Scientist: How does an antibody grip a surface where glutamates and arginines, which want polar partners, sit among small hydrophobic patches? The target is a dinitrogenase iron-molybdenum cofactor biosynthesis domain-containing protein.

Its sequence is: MKFAFLILGDFRPETDRAAIHGGAAQMRGVSTLEGACAAAQELLEQGVGCIELCGAFGPDGARRIIEATGNRIPVGYVTHLPEQEAVYRAAFPND

The starting antibody Fv is: VH: EVQLVESGGGLVQPGRSLRLSCAASGFTSSVVASHWVRQAPGKGLEWVSGIYSYSGSTGYADSVKGRFTISRDNAKNSLYLQMNSLRAEDTALYYCAKEVILDVETLVFETVWGQGTMVTVSS VL: DIQMTQSPSSVSASVGDRVTITCRATQGINHFLAWYQQKPGKAPKLLIYAAAVLASGVPSRFSGSGSGTDFTLTISSLQPEDFATYYCQQDGSSPWTFGGGTKVEIK

Predicted starting complex, target first:
């Protein structure tokens, strides 16, 4: 199964990408949810069978990616343990 | 309710061109991808071409590559198929089909089809 | 290109029968398989996508299974409205391809 990870942030999707294990796993940086939807469709065309999303997507972002893939593949997103909330707030101040 | 209506079919001689149109009505649905699928009389279904809504990526069946071009006009909610250098084997009923999302929260996905437009390529 | 082989090409069955249709891909397509139902003079209707996910409004007597190269559509108890032609379609590798169809007929 081919696998891909999307990272949402200040990225250039055409160049901010890398692959391991001969392309069986890849990572792409994207800068907008619209761009992430486009990347997800490109990945689906390449035969990617699972997409994982960084925590910046949240559940609403994940729904957008599920929409773009037509609910045809698993789409997950990263969360963190509630006990780590203070560490996360310190590292990502939300403002 | 989303409805698709194809048009532009007809009787043409080999080597000529046609442009098919597919008009969507009942707007409010997000479209994932759009397709042309054909069915020769008494035969099975054949995927002809498709276009993804977000990436804009296109695909074509080998039998039509270089001769047919899929395109869209999002402002008119329309999908097109430009068919050049038509051959007798292109004779078929041409369906427009769209993958749509009726409700993202409950994950209601559907493929909506038109009733088709007939293309006959004959000397 | 990936070719899809459906079998059988036709099935003669009675209301209440269990009907099984198979679809085989020439290459692995993971779970990227859809099943369509088509009645004479009508456009196709999506029954199942992603090999096993039932489309909205489709009765629970329809089910799909399989992955890789071998896939099955099952109708657990055939109803009068189920007499139709059924097509599988792979949608994992462009160009997308349909199987040859299976006609389910009244016995």
């Amino acid at each position: 199964m081919k696998f891909a990870f999307l990272i949402l942030g200040d990225f250039r999707p055409e160049t901010d990408r890398a692959a391991i294990h001969g392309g069986a796993a890849q990572m792409r940086g994207v800068s907008t949810l619209e761009g992430a939807c486009a990347a997800a469709q490109e990945l689906l065309e390449q035969g990617v069978g699972c997409i994982e999303l960084c925590g910046a997507f949240g559940p609403d972002g994940a729904r957008r990616i599920i929409e773009a893939t037509g609910n045809r593949i698993p789409v997950g997103y990263v969360t963190h343990l509630p006990e780590q909330e203070a560490v996360y707030r310190a590292a990502f101040p939300n403002d | 309710e989303v409805q698709l209506v194809e048009s532009g079919g007809g009787l043409v001689q080999p080597g000529r061109s046609l442009r098919l149109s597919c008009a969507a009505s009942g707007f409010t649905s997000s479209v994932v991808a759009s397709h042309w699928v054909r069915q020769a009389p008494g035969k099975g279904l054949e995927w002809v071409s498709g276009i993804y809504s977000y990436s804009g990526s296109t695909g074509y069946a080998d039998s039509v590559k270089g001769r047919f071009t899929i395109s869209r006009d999002n402002a008119k909610n329309s999908l097109y198929l430009q068919m050049n250098s038509l051959r007798a084997e292109d004779t078929a009923l041409y369906y427009c089909a769209k993958e749509v999302i009726l409700d993202v929260e409950t994950l209601v996905f559907e493929t909506v089809w038109g009733q088709g437009t007939m293309v006959t390529v004959s000397s | 290109d990936i070719q899809m082989t459906q079998s059988p090409s036709s099935v003669s069955a009675s209301v209440g029968d269990r009907v099984t249709i198979t679809c085989r891909a020439t290459q692995g397509i993971n779970h990227f398989l859809a099943w369509y139902q088509q009645k004479p003079g009508k456009a196709p209707k999506l029954l199942i996508y992603a090999a096993a996910v039932l489309a909205s409004g489709v009765p629970s007597r329809f089910s799909g299974s399989g992955s890789g190269t071998d896939f099955t559509l099952t109708i657990s108890s055939l109803q009068p409205e189920d007499f139709a032609t059924y097509y599988c379609q792979q949608d994992g590798s462009s160009p997308w391809t349909f199987g040859g169809g299976t006609k389910v007929e009244i016995k």

Colleague: It has to pair those charges while covering the patches, here on two helices and nearby loops. Every structure and outcome we discuss is computed, not measured. Numbering is sequential along each chain; binder residues are called heavy or light, and all others are the target's.

Scientist: The first step is heavy Leu107→Ile, in CDR-H3, where leucine grazes Ile66 and Asn71. Any binding penalty?

Colleague: None predicted, and no bonus either. Isoleucine packs against both, but apparently the two isomers serve about equally. The starting design remains the current lead.

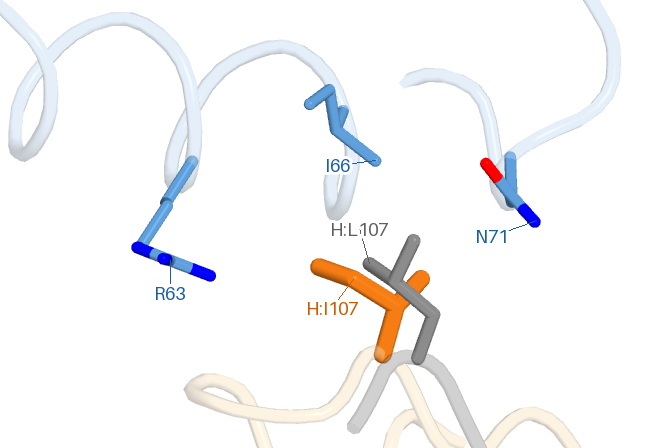
Heavy Leu107→Ile, with the old side chain gray, the new one orange, and target Arg63, Ile66 and Asn71 blue. Throughout, dashed lines are the polar contacts of just the one model drawn; only those that persist from model to model count as bonds in the text.

Scientist: Next come heavy Ala33→Tyr and heavy Phe109→Arg. The CDR-H1 alanine has no steady contact; the CDR-H3 phenylalanine rests on Glu67, Gly70 and Asn71. Better binder or worse?

Colleague: Better, as modelled, and both mutations enter the current lead. The arginine packs on Gly70 and hydrogen-bonds to its backbone, despite the like charge of Arg72 nearby. The tyrosine makes no steady contact, but heavy Ile101 gains Gly70 and heavy Val104 bonds to Arg63's backbone. Those additions may explain the gain, though neither mutation can take sole credit.

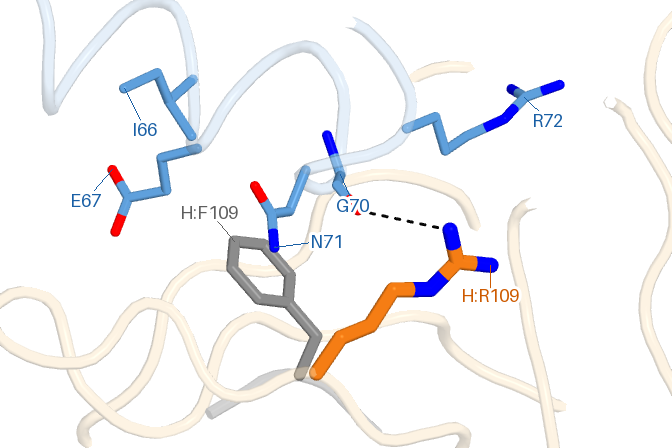
Heavy Phe109→Arg beside target Glu67, Gly70, Asn71 and Arg72.

Scientist: Heavy Tyr52, in CDR-H2, packs on Gln41 and Glu45 and hydrogen-bonds to Arg72. Does Tyr52→Thr reduce affinity?

Colleague: Yes, predicted affinity falls, so the lead stands. Threonine hardly reaches Gln41 and Glu45, and heavy Arg109 loses its bond to Gly70. The likely trouble is that nothing makes up for the ring's contacts.

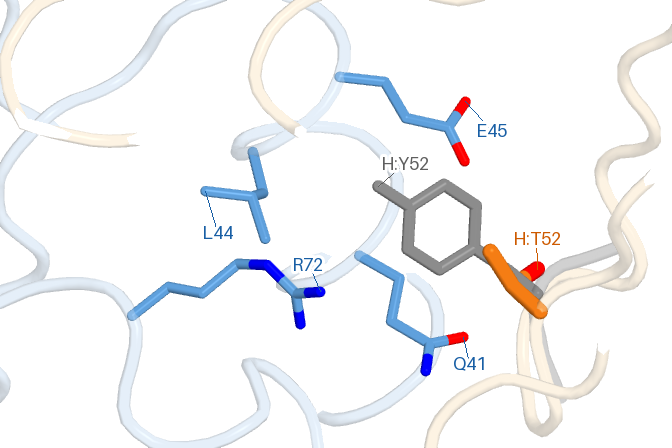
Heavy Tyr52→Thr near target Gln41, Leu44, Glu45 and Arg72.

Scientist: Heavy Val31, in CDR-H1, has no steady target contact. Which way does binding move with Val31→Ile?

Colleague: Neither way, by the prediction. Isoleucine finds no partner either, so its extra carbon presumably goes unused. We keep valine.

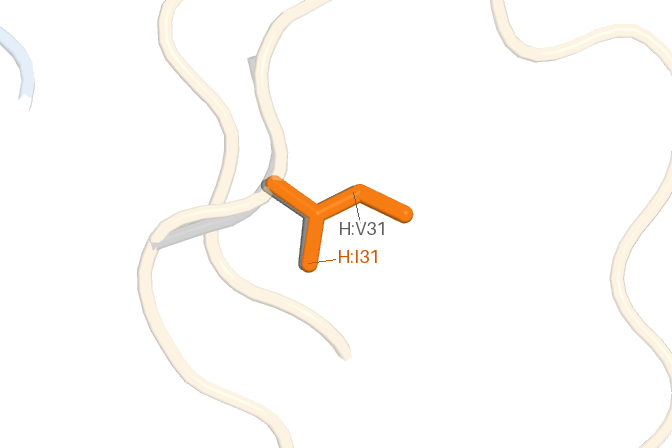
Heavy Val31→Ile, with no target residue close enough to draw.

Scientist: Does heavy Tyr52→Val, replacing that ring against Gln41, Glu45 and Arg72, make a weaker binder?

Colleague: Yes, a far weaker one is predicted, and it is dropped. No reliable bound arrangement emerges, so there are no contacts to read. Valine may take up space without supplying the tyrosine's reach or hydrogen bond.

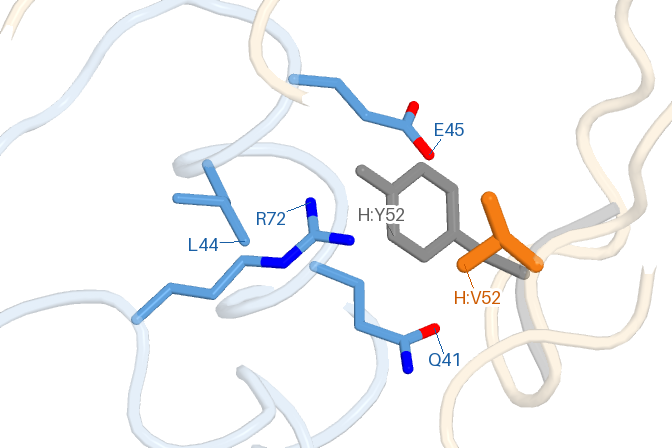
Heavy Tyr52→Val with target Gln41, Leu44, Glu45 and Arg72.

Scientist: And heavy Tyr52→Asp, facing the same three partners? Does it bind more strongly than the current lead?

Colleague: No, computed binding weakens sharply, again without a trustworthy pose. Aspartate could in principle pair with Arg72, but it may be too short, and Glu45 could repel it. Tyrosine stays.

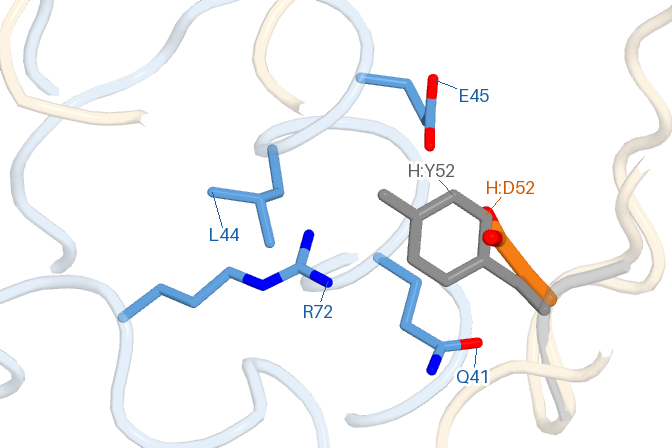
Heavy Tyr52→Asp with target Gln41, Leu44, Glu45 and Arg72.

Scientist: Heavy Arg109 lies on Gly70 and bonds to its backbone, close to Arg72. Any penalty from Arg109→Tyr?

Colleague: Yes, a predicted penalty, so arginine stays. Tyrosine still covers Gly70 and removes the like-charge pairing, but the hydrogen bond goes. Arginine's flexible, polar tip seems to suit this exposed backbone better than a ring does.

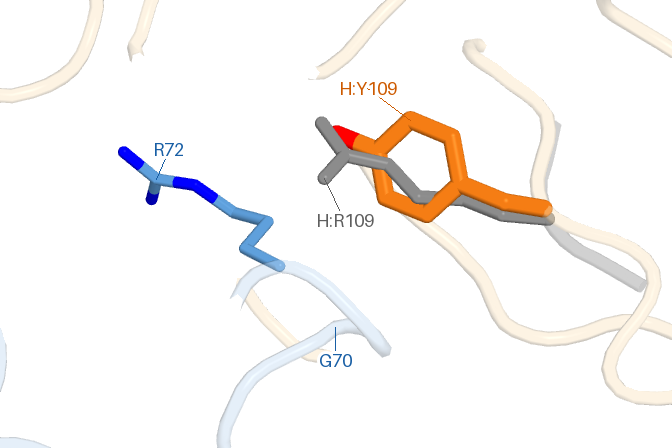
Heavy Arg109→Tyr beside target Gly70 and Arg72.

Scientist: This step combines heavy Ser55→Asn and heavy Leu107→Glu. The CDR-H2 serine touches Ala38 and bonds to Gln41 through backbone; the leucine packs on Ile66. Better or worse?

Colleague: Much worse in the prediction, and neither is kept. The complex is too uncertain to describe. A charge against hydrophobic Ile66 is a plausible cost, but the asparagine could also be responsible.

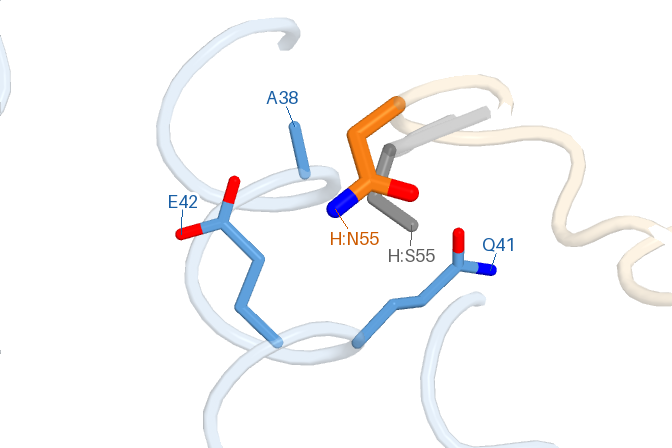
Heavy Ser55→Asn, laid onto the earlier design's pose, near target Ala38, Gln41 and Glu42.

Scientist: Take heavy Ser55→Arg with heavy Arg109→Asn, changing the serine on Ala38 and Gln41 and the arginine on Gly70. Do they reduce affinity?

Colleague: Yes, modelled affinity drops, and the lead is unchanged. Yet the new arginine keeps the Gln41 bond and forms salt bridges with Glu42 and Glu45, while asparagine keeps the Gly70 bond, though not the packing. Perhaps that packing matters, or the bridges barely repay the water they displace. The pair leaves this unresolved.

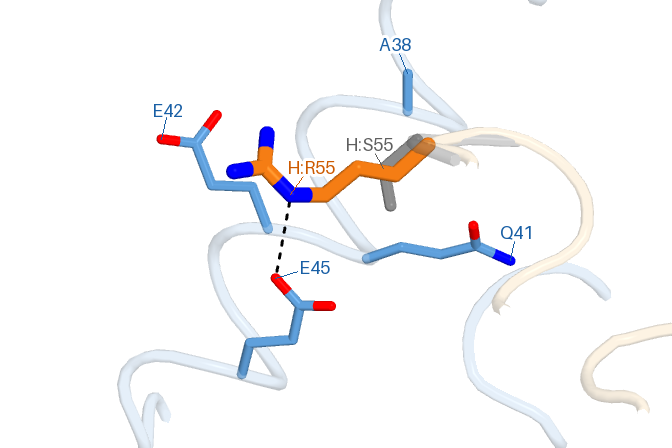
Heavy Ser55→Arg among target Ala38, Gln41, Glu42 and Glu45.

Scientist: Heavy Ser53, in CDR-H2, just brushes Gln41. In which direction does Ser53→Thr shift binding?

Colleague: No shift is predicted, so serine remains. Threonine is equally peripheral, and heavy Val32 trades Gly70 for Ala68, probably an even exchange.

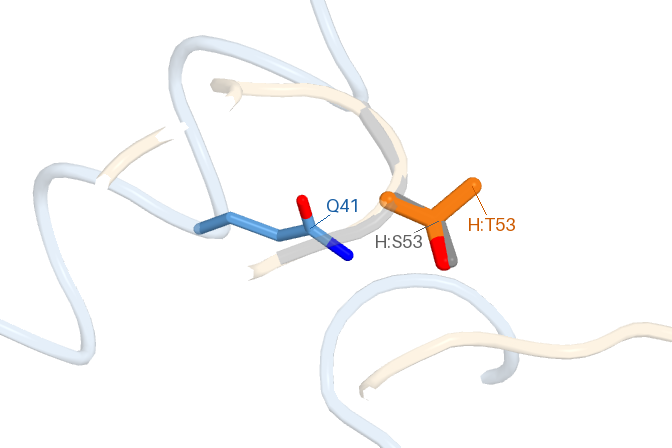
Heavy Ser53→Thr near target Gln41.

Scientist: Consider heavy Tyr54→Trp with light Trp96→Phe. The CDR-H2 tyrosine covers Cys37, Ala38, Gln41 and Ala68, with a backbone bond to Gln41; the CDR-L3 tryptophan skims Arg72. Is this a weaker binder?

Colleague: Not weaker, just equivalent as computed, and neither carries forward. Heavy Trp54 preserves those contacts and adds a hydrogen bond to Glu34, while light Phe96 has no steady partner. The helical patch seems to accept either large ring, though opposing effects could cancel.

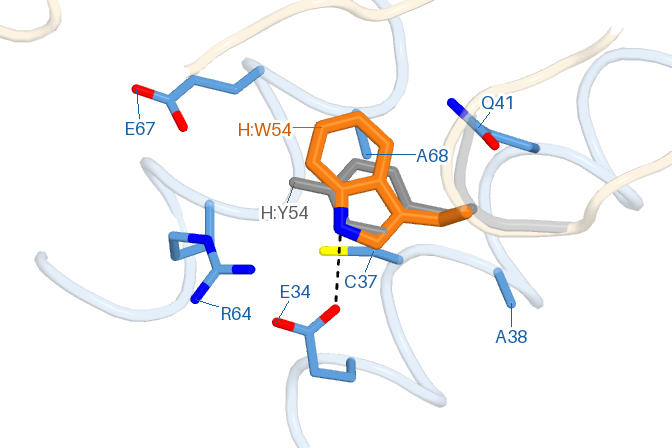
Heavy Tyr54→Trp against target Glu34, Cys37, Ala38, Gln41 and Ala68.

Scientist: Now heavy Ile101→Arg with heavy Leu107→Ile, both in CDR-H3. The isoleucine packs on Glu67 and Gly70, the leucine on Ile66. Does stronger binding result?

Colleague: No, predicted binding weakens, and both are set aside. Arginine makes a salt bridge with Glu67 but leaves Gly70, as does heavy Val32, and heavy Val104 and heavy Glu105 lose backbone bonds to Arg63. Since heavy Leu107→Ile alone is neutral in the starting design, arginine is the likelier cause, perhaps by unseating the loop.

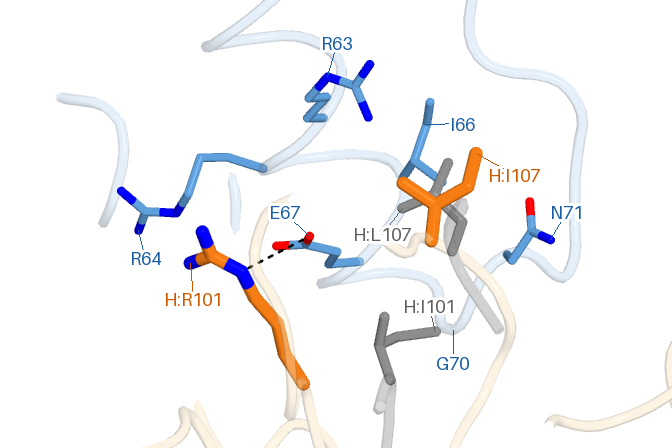
Heavy Ile101→Arg and heavy Leu107→Ile near target Arg63, Ile66, Glu67 and Gly70.

Scientist: Heavy Val32 bonds to Gln41 through backbone and packs on Gly70; light Asn30, in CDR-L1, has no steady contact. Any penalty from heavy Val32→Ile with light Asn30→Asp?

Colleague: Neither penalty nor bonus is expected, so the lead holds. Isoleucine keeps both contacts and adds Glu67 and Ala68, while aspartate grazes Gly47. The contacts don't explain why the extra packing earns nothing.

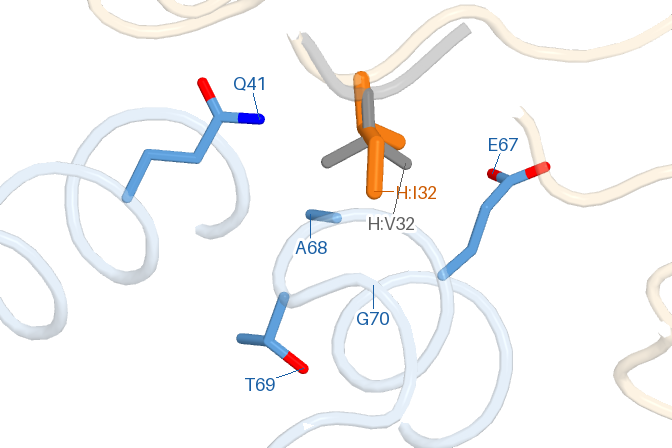
Heavy Val32→Ile beside target Gln41, Glu67, Ala68 and Gly70.

Scientist: Suppose heavy Tyr52→Thr comes with heavy Arg109→Ile, replacing the ring at Gln41, Glu45 and Arg72 and the arginine at Gly70. Better or worse?

Colleague: A far worse binder is predicted, and it is discarded. Threonine again makes only glancing contact. Isoleucine packs on Gly70 and Asn71 without a hydrogen bond, and heavy Ile101 slips off Gly70. The fall exceeds threonine's alone, suggesting that isoleucine adds its own cost.

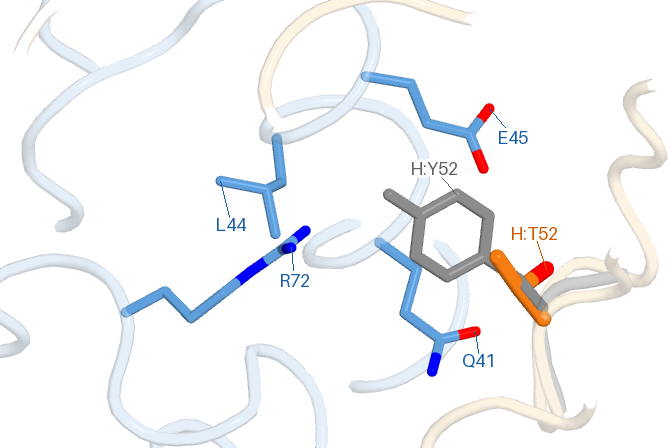
Heavy Tyr52→Thr shown with target Gln41, Leu44, Glu45 and Arg72.

Scientist: Light Phe32, in CDR-L1, packs on Leu44 and Ile73. Light Tyr49, in the framework, packs on and hydrogen-bonds to Asn71. Do light Phe32→Tyr and light Tyr49→Glu together reduce affinity?

Colleague: Yes, computed affinity declines, so both originals stay. The new tyrosine only skirts Arg72 and Ile73, glutamate has no steady contact, and heavy Arg109 loses its Gly70 bond. A hydroxyl may suit the hydrophobic patch poorly, and glutamate lacks a ring to lay on Asn71; either could be responsible.

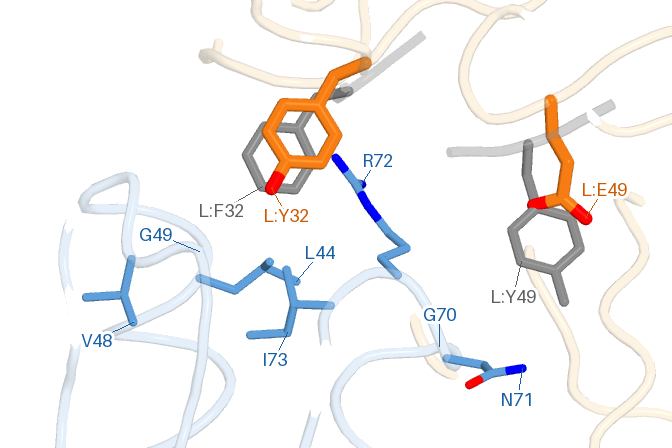
Light Phe32→Tyr and light Tyr49→Glu near target Leu44, Asn71, Arg72 and Ile73.

Scientist: Heavy Ile101 rests on Glu67 and Gly70. Which way does binding go with Ile101→Phe?

Colleague: Upward in the prediction, making this the current lead. Phenylalanine keeps both contacts and reaches Asn71, while heavy Leu107 gains packing on Arg63 and Glu67. Glycine has no side chain, so a flat ring can probably lie close against the backbone where this helix ends.

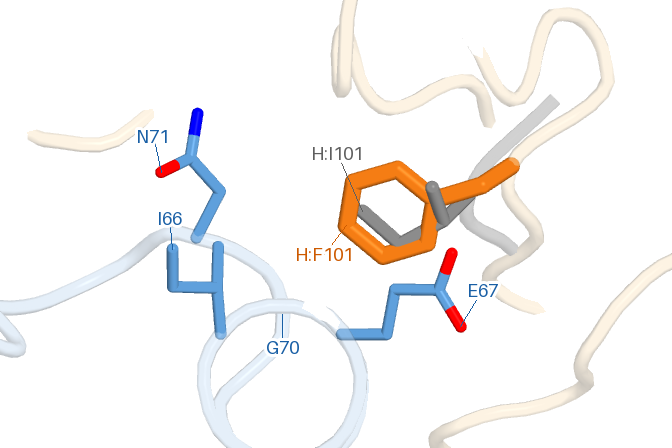
Heavy Ile101→Phe against target Ile66, Glu67, Gly70 and Asn71.

Scientist: In this lead, heavy Tyr52 packs on Gln41, Leu44 and Glu45. Does Tyr52→Gly make a weaker binder?

Colleague: Not weaker; it is predicted to be stronger, and becomes the current lead. Glycine scarcely meets Gln41, and heavy Tyr54 and heavy Ser55 lose some packing. But heavy Tyr33, previously without a partner, now packs on Gln41 and Glu45 and hydrogen-bonds to Glu45. Glycine probably frees room for that ring, which threonine, valine and aspartate may obstruct, though those variants also lack heavy Phe101.

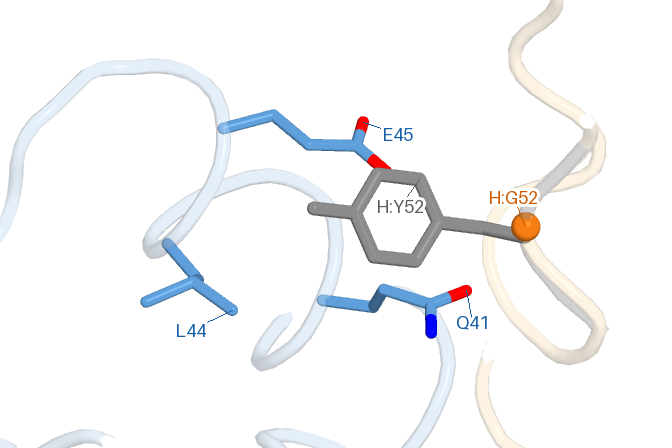
Heavy Tyr52→Gly near target Gln41, Leu44 and Glu45.

Scientist: Which design is best overall?

Colleague: That one, carrying heavy Ala33→Tyr, Tyr52→Gly, Ile101→Phe and Phe109→Arg. It is predicted to bind far better than the start, with a confidently modelled interface.

Its sequence is: VH: EVQLVESGGGLVQPGRSLRLSCAASGFTSSVVYSHWVRQAPGKGLEWVSGIGSYSGSTGYADSVKGRFTISRDNAKNSLYLQMNSLRAEDTALYYCAKEVFLDVETLVRETVWGQGTMVTVSS VL: DIQMTQSPSSVSASVGDRVTITCRATQGINHFLAWYQQKPGKAPKLLIYAAAVLASGVPSRFSGSGSGTDFTLTISSLQPEDFATYYCQQDGSSPWTFGGGTKVEIK

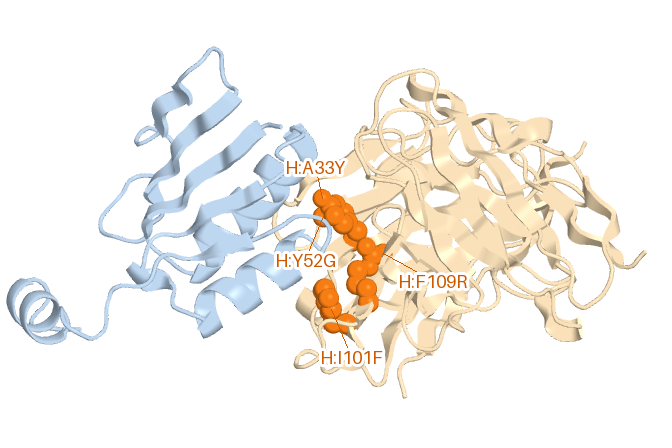
The final complex, with the target pale blue, the binder pale orange, and side chains that differ from the start as orange spheres.

Scientist: So what does this target want from a binder?

Colleague: The predictions favor a tyrosine against Gln41 and Glu45, best supplied by heavy Tyr33 with glycine at heavy 52. They favor a large ring at heavy 54 over Cys37 and Ala68, with backbone bonds to Gln41 from heavy 32 and 53 through 55. Around Gly70 they prefer heavy Phe101 and heavy Arg109, although that arginine's hydrogen bond is absent from the final model. Heavy 107 suits a hydrophobic side chain on Ile66.

The best model also retains light Phe32 on Leu44 and Ile73, light Tyr49 on Asn71, and salt bridges to Arg72 from heavy Glu99 and light Asp91, though those two acids are never varied. The predictions argue against threonine, valine or aspartate at heavy 52, tyrosine or isoleucine at heavy 109, and giving up close packing for a new salt bridge.